Researcher: The target is an SRPBCC family protein from an Actinomycetes bacterium.

Target sequence: MPSARCQIELKVPADKAWAYAADPSRLPRWWPAVERVDRTNDESYTRWVMSPRGRAVPMAFRLAELEAGHKVIWQQDLAGTAFARSVRSSQETIEVVPSAGGSTVDISIKRRLKGTARLGSILVHRGQRRELSAAAENLKANLDG

Starting minibinder sequence: MDDDDDYDFDDPEVRRRAERQRRELYDVLRRSLKSYTIEELAALAGNGNPETADYYLESGDSADDILDDFLYLVFGVRPPRR

Folding the sequences together gives this model.
């Protein structure tokens, strides 16, 4: 299952882009449908995602990799959730590097489906691209705007 | 523009394949969950949180409504038009 990616150029310096994008507590301000984030500690957080029926649903994440100032990978905790039946793994990566115009932010979601859910790979990829594009547009509006 | 991912979603053939996959995925999941009570579906859509599951039950949502939320949360699938 390929990962969905979105890359965006920002006018702000990389350290400012990193401080905003890599902080899970900021997700409600730019990640679509995230109502709030509960930070358990430096290595875990829960995002509460608003469903189409208006229910806030918790999704837990655990830190998989951190290169301070540059890269963070959050692994979704699937055990005991609805995801466990259909998803083998799900990771979200944010990378930030300096660029000539300020900074570049690369956002990706890698979700490996399992079982019969693999029949929906095009659909899942499209949904992820829509999600990332919306997040990237909000990030740019918030930081450059 | 995204990199060279496999799919051009402006291509009508890609859109047709995606809609076909949506129907197939929805049908497969409905069949696998056919024996679930509404309480079990609410627990599933609550994603491991009992308070969220109770909201589904108290709201009067139908089993199809709960399944639609599950498909959105896990697969990014928009609910079918009603």
């Amino acid at each position: 299952m390929p990962s969905a990616r979105c890359q965006i150029e920002l006018k702000v310096p990389a350290d400012k882009a990193w401080a905003y994008a890599a902080d899970p507590s900021r997700l409600p301000r730019w990640w679509p449908a995230v109502e709030r984030v509960d930070r358990t500690n430096d290595e875990s957080y829960t995002r509460w995602v608003m469903s189409p029926r208006g229910r806030a649903v918790p999704m837990a994440f655990r830190l998989a990799e951190l290169e301070a100032g540059h890269k963070v990978i959050w692994q979704q905790d699937l055990a005991g959730t609805a995801f466990a039946r259909s998803v083998r793994s799900s990771q979200e990566t944010i990378e930030v590097v300096p660029s000539a115009g300020g900074s570049t932010v690369d956002i990706s979601i890698k979700r490996r489906l399992k079982g019969t859910a693999r029949l929906g790979s095009i659909l899942v990829h499209r949904g992820q691209r829509r999600e990332l594009s919306a997040a990237a547009e909000n990030l740019k509006a918030n930081l450059d705007g | 523009m995204d990199d060279d991912d496999d799919y051009d979603f402006d291509d009508p053939e890609v859109r047709r394949r995606a809609e076909r996959q949506r129907r197939e995925l929805y049908d497969v999941l409905r069949r696998s969950l056919k024996s679930y009570t509404i309480e079990e579906l609410a627990a599933l859509a609550g994603n491991g949180n009992p308070e969220t599951a109770d909201y589904y039950l108290e709201s009067g949502d139908s089993a199809d409504d709960i399944l639609d939320d599950f498909l959105y949360l896990v697969f990014g699938v928009r609910p079918p038009r009603r």

Modeller: All structures and binding outcomes here are computed predictions, and none has been measured.

Researcher: The first step changes the binder's A to V at position 18. Is that favourable for binding?

Modeller: It is predicted to be favourable, and this becomes the working design. In helix 1, alanine only grazes the target's I122, L123 and R126. Valine packs against all three, so its extra methyl groups probably fill a gap.

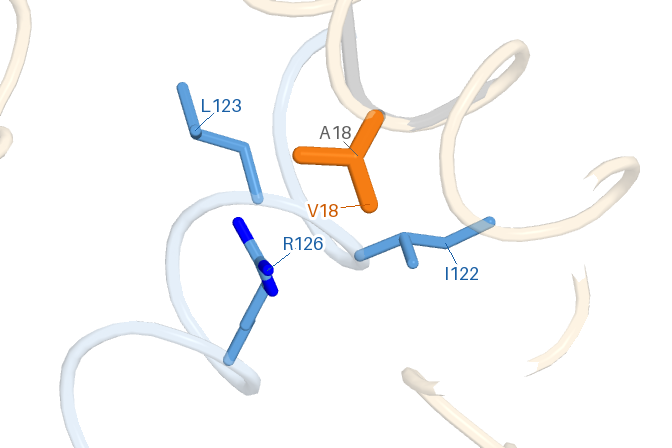
A to V at position 18, with the old side chain gray, the new one orange, and target residues I122, L123 and R126 blue. These views use one predicted model apiece and draw its polar contacts as dashes; the text follows the consensus of the predictions, so the two can differ.

Researcher: Does F to L at position 9 outperform the working design?

Modeller: No, it is predicted to do far worse. This loop phenylalanine lies against the target's I122, H125, R126 and R129, whereas leucine keeps only R126. The binder's V18 and Q21 also lose contacts. Leucine seems to lack the breadth of the ring, and F9 stays.

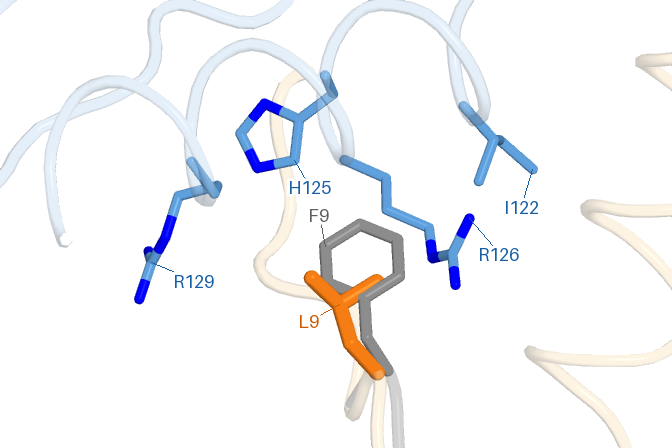
F to L at position 9, with target residues I122, H125, R126 and R129.

Researcher: Would Y to Q at position 7 give a stronger or weaker binder?

Modeller: Much weaker, as modelled, so Y7 stays. Tyrosine rests on the target's I122, while glutamine finds no lasting partner. The binder's F9, V18 and Q21 lose contacts too, suggesting that the tyrosine helps seat both its loop and helix 1.

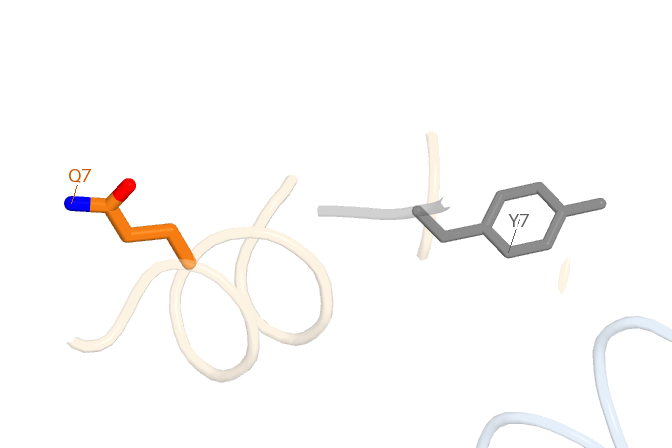
Y to Q at position 7, with the old binder laid onto the new pose and no target residue near enough to draw.

Researcher: How would you label Y to K at position 36, N to G at 47 and S to G at 59 together: beneficial, detrimental or neutral?

Modeller: Strongly detrimental in the prediction, and none is kept. Beforehand, the binder's Y36 and S59 hydrogen-bond to the target's R85 and R55 respectively, and binder N47 bonds to the target backbone at P58 and A82. The variant cannot be placed reliably, so its contacts are unknown, and this step cannot apportion blame.

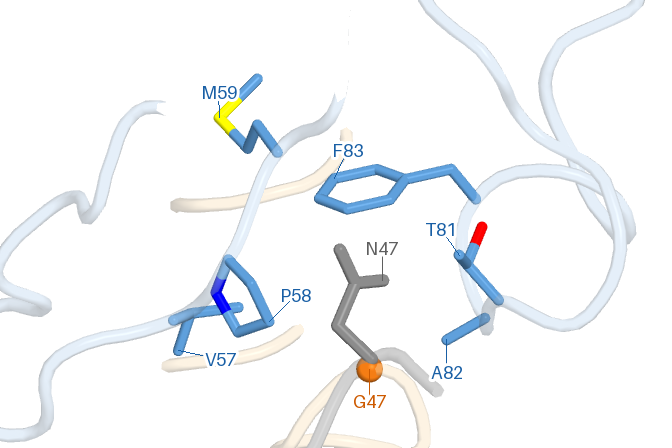
N to G at position 47, with target residues including V57, P58, A82 and F83.

Researcher: Is L to A at position 73 a neutral change?

Modeller: No, it is predicted to be very detrimental and is dropped. From helix 4, leucine packs against the target's V57 and M59. Alanine still reaches both, plus V49, and helix 1 gains contacts, but binder N47 loses its bonds to the target backbone. The smaller side chain may let the binder settle differently, at that loop's expense.

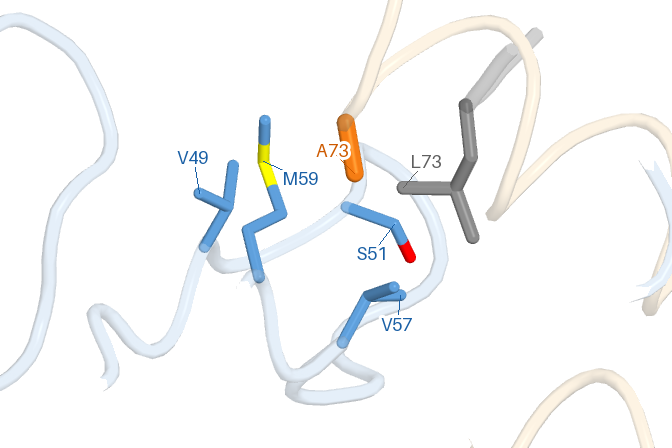
L to A at position 73, with target residues V49, S51, V57 and M59.

Researcher: Does N to D at position 47 enhance affinity?

Modeller: No, predicted affinity falls sharply, so N47 stays. Asparagine nestles among the target's V57, T81 and F83 while bonding to the backbone nearby. The aspartate variant has no trustworthy pose. Plausibly, this sheltered spot needs the amide's hydrogen-bond donor and tolerates a charge poorly.

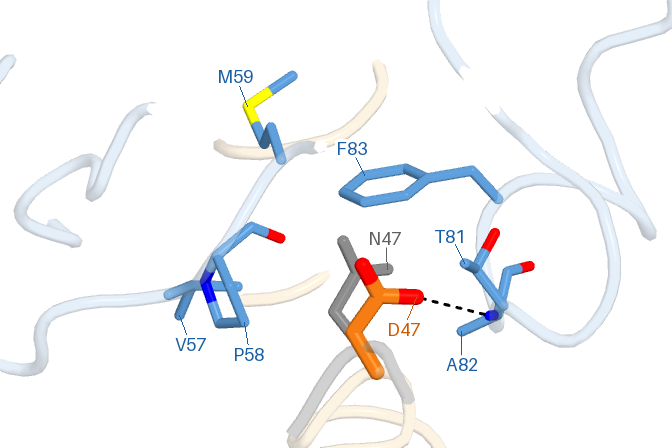
N to D at position 47, with target residues including V57, P58, T81, A82 and F83.

Researcher: Is R to E at position 17 favourable or unfavourable?

Modeller: Favourable, by prediction, and it joins the working design. Either side chain merely brushes the target's I122, though binder E24, further along helix 1, now packs against target L119. The effect may be indirect, as the contacts at 17 don't explain it.

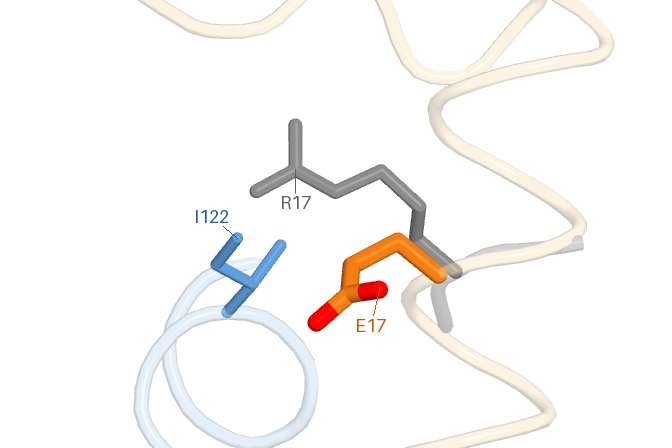
R to E at position 17, with target residue I122.

Researcher: Would it be fair to say that F to E at position 9 outperforms the working design?

Modeller: No, it is computed to underperform badly and is discarded. The ring covers the target's H125, R126 and R129, and with glutamate no dependable pose emerges. A charge complementary to those arginines is apparently no substitute for aromatic packing.

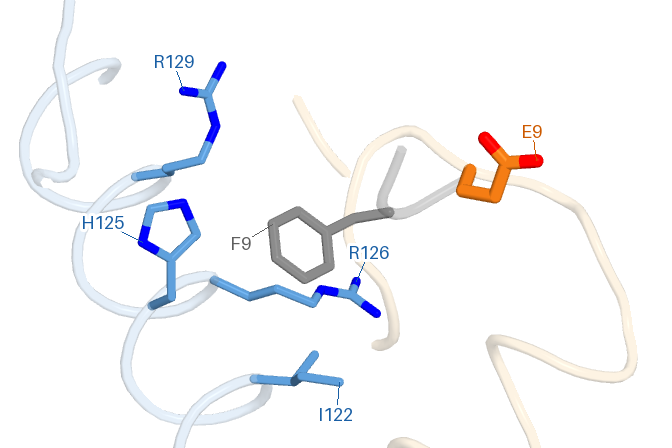
F to E at position 9, with target residues I122, H125, R126 and R129.

Researcher: With E to V at position 24, is binding stronger or weaker?

Modeller: Neither; predicted binding is comparable, and E24 stays. Both side chains lean on the target's L119 from helix 1, so glutamate's carbon stem may already supply the packing needed.

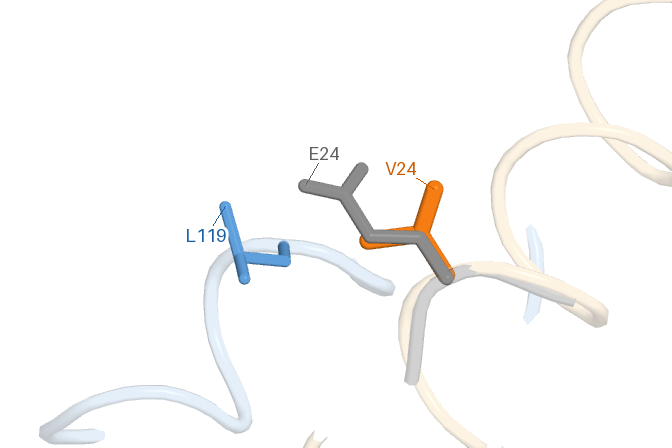
E to V at position 24, with target residue L119.

Researcher: Which label suits L to V at position 25?

Modeller: Detrimental, as modelled, so L25 stays. This helix 1 leucine lightly touches the target's T116, A117, G120 and L123. Valine skims L119, G120 and L123 instead. Its shorter reach, or the poorer fit of a beta-branched residue in a helix, could account for the loss.

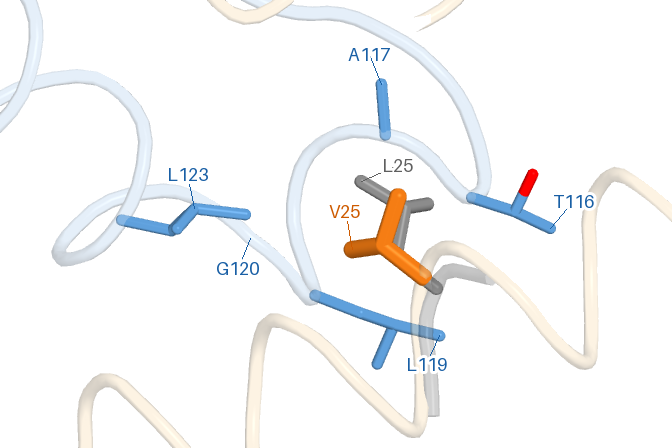
L to V at position 25, with target residues T116, A117, L119, G120 and L123.

Researcher: Is the combination of Y to E at position 55, D to F at 69 and V to I at 74 neutral?

Modeller: No, it is predicted to be highly detrimental, and all three are dropped. In helix 4, D69 hydrogen-bonds to the target's S51 and R53 backbone; phenylalanine offers only packing, against S51, P52 and V57. Isoleucine at 74 keeps target F83, trades A82 for S86 and adds a backbone bond to R111. Position 55 hardly meets target R55 either way. Elsewhere, binder D6 loses its links to target H125 and R129. The lost polar contacts are a plausible cause, but no change is isolated.

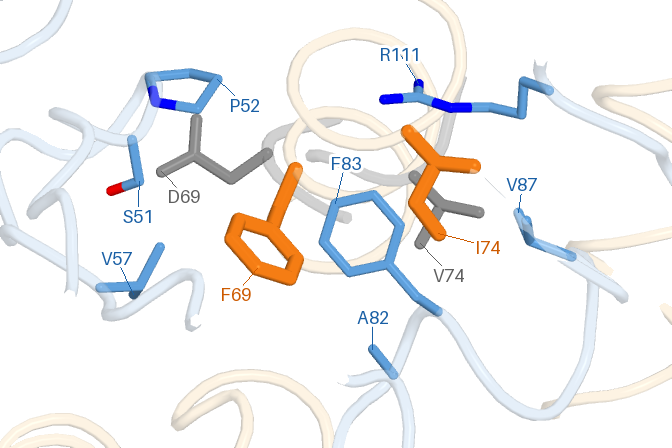
D to F at position 69 and V to I at 74, with target residues including S51, P52, F83 and R111.

Researcher: Does T to I at position 52 raise affinity?

Modeller: No, expected affinity is greatly diminished, and T52 stays. From helix 3, threonine hydrogen-bonds to the target's A56 backbone and touches V57. Isoleucine has no hydroxyl and meets target W48 instead, which seems a poor exchange.

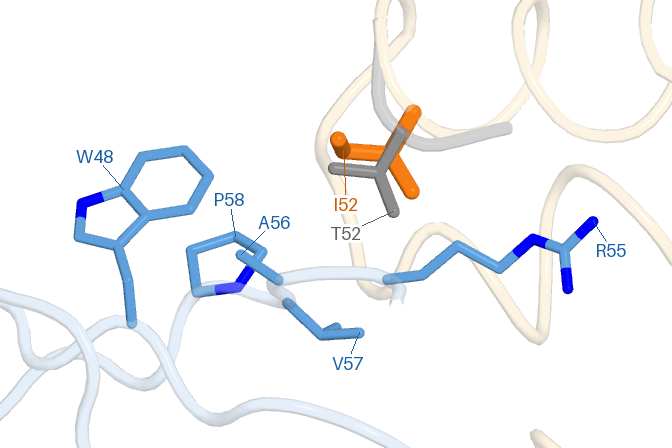
T to I at position 52, with target residues including W48, A56 and V57.

Researcher: Is L to T at position 25 favourable?

Modeller: The prediction is very unfavourable, so leucine remains. Like valine, threonine gives up the light contacts with the target's T116 and A117. It is also short and beta-branched, and its hydroxyl near target L119 and L123 may add a further cost.

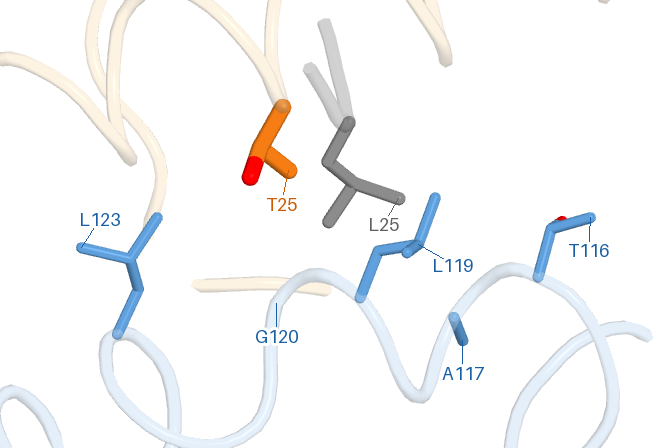
L to T at position 25, with target residues T116, A117, L119, G120 and L123.

Researcher: Does F to W at position 9 beat the working design?

Modeller: No, predicted performance is on par, and F9 is retained. Tryptophan keeps the target's H125 and R126 and exchanges R129 for I122. Alongside the leucine and glutamate results, this suggests that the site wants an aromatic face.

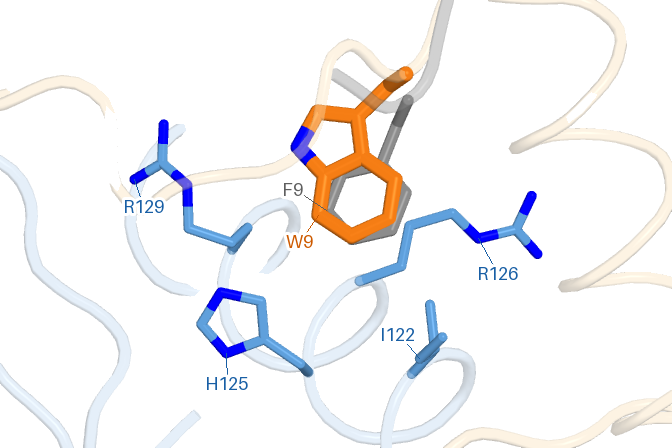
F to W at position 9, with target residues I122, H125, R126 and R129.

Researcher: Would L to F at position 33, Y to H at 72 and V to A at 77 together make a stronger or weaker binder?

Modeller: A much stronger one, as modelled, and all three are kept. In helix 1, L33 has no stable target contact, whereas phenylalanine lies against the target's R85, which also gains hydrogen bonds from binder S32 and Y36. The smaller residues at 72 and 77 preserve packing on target P52 and L123 respectively, and binder N47 shifts some packing from target F83 to P58. The cluster around R85 may explain the gain, but no single change can be credited.

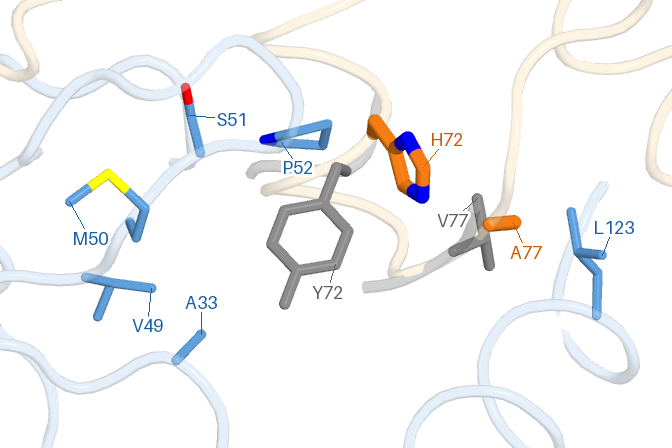
Y to H at position 72 and V to A at 77, with target residues including P52 and L123.

Researcher: Is R to D at position 81 beneficial, detrimental or neutral?

Modeller: Neutral in the prediction, so R81 stays. Neither residue in this tail holds a contact with the target, which probably explains why reversing the charge matters little.

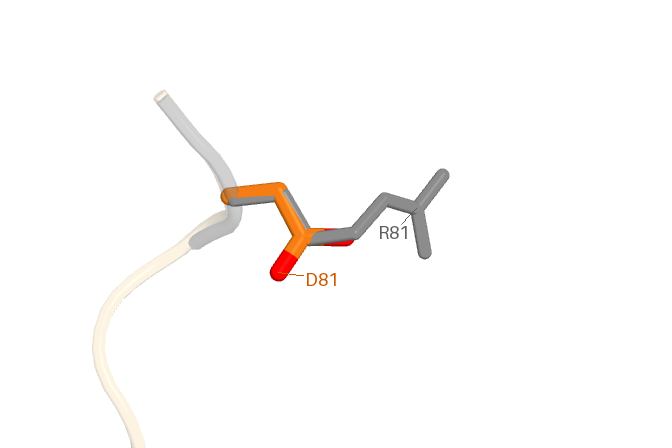
R to D at position 81, with no target residue near enough to draw.

Researcher: Which design is best overall?

Modeller: The one carrying V18, E17, F33, H72 and A77, which is predicted to bind far better than the start, with a confidently modelled interface.

Final sequence: MDDDDDYDFDDPEVRREVERQRRELYDVLRRSFKSYTIEELAALAGNGNPETADYYLESGDSADDILDDFLHLVFGARPPRR

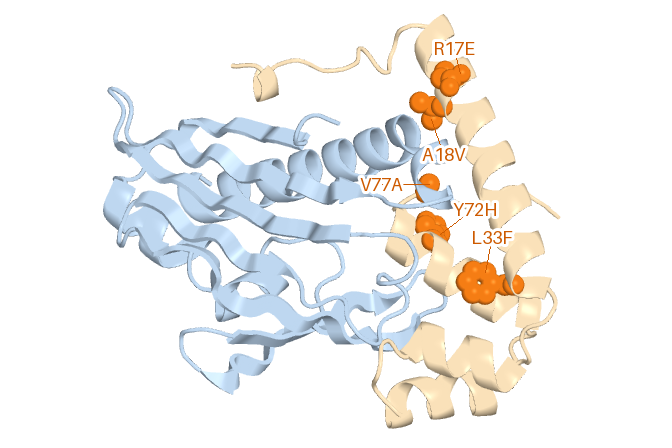
The whole final complex, with the target pale blue, the binder pale orange and side chains that differ from the start as orange spheres.

Researcher: What does this target want from a binder?

Modeller: Along the target's helical stretch from T116 to R129, the predictions favour aromatic rings at binder positions 7 and 9, valine over alanine at 18, leucine at 25 and glutamate over arginine at 17. Binder Q21 bonds to the backbone there, though it is never varied.

Against the target's S51 to M59 segment and its loop around A82, they favour asparagine at binder position 47, threonine at 52 and leucine at 73. Aspartate at 69, and F33 with S32 and Y36 around target R85, also look useful, on the evidence of combined changes only. Binder positions 24 and 81 tolerate the substitutions tried.

The predictions argue against removing the rings at 7 and 9, shortening the leucines at 25 and 73, placing a negative charge at 47 or trading the hydroxyl at 52 for hydrophobic bulk.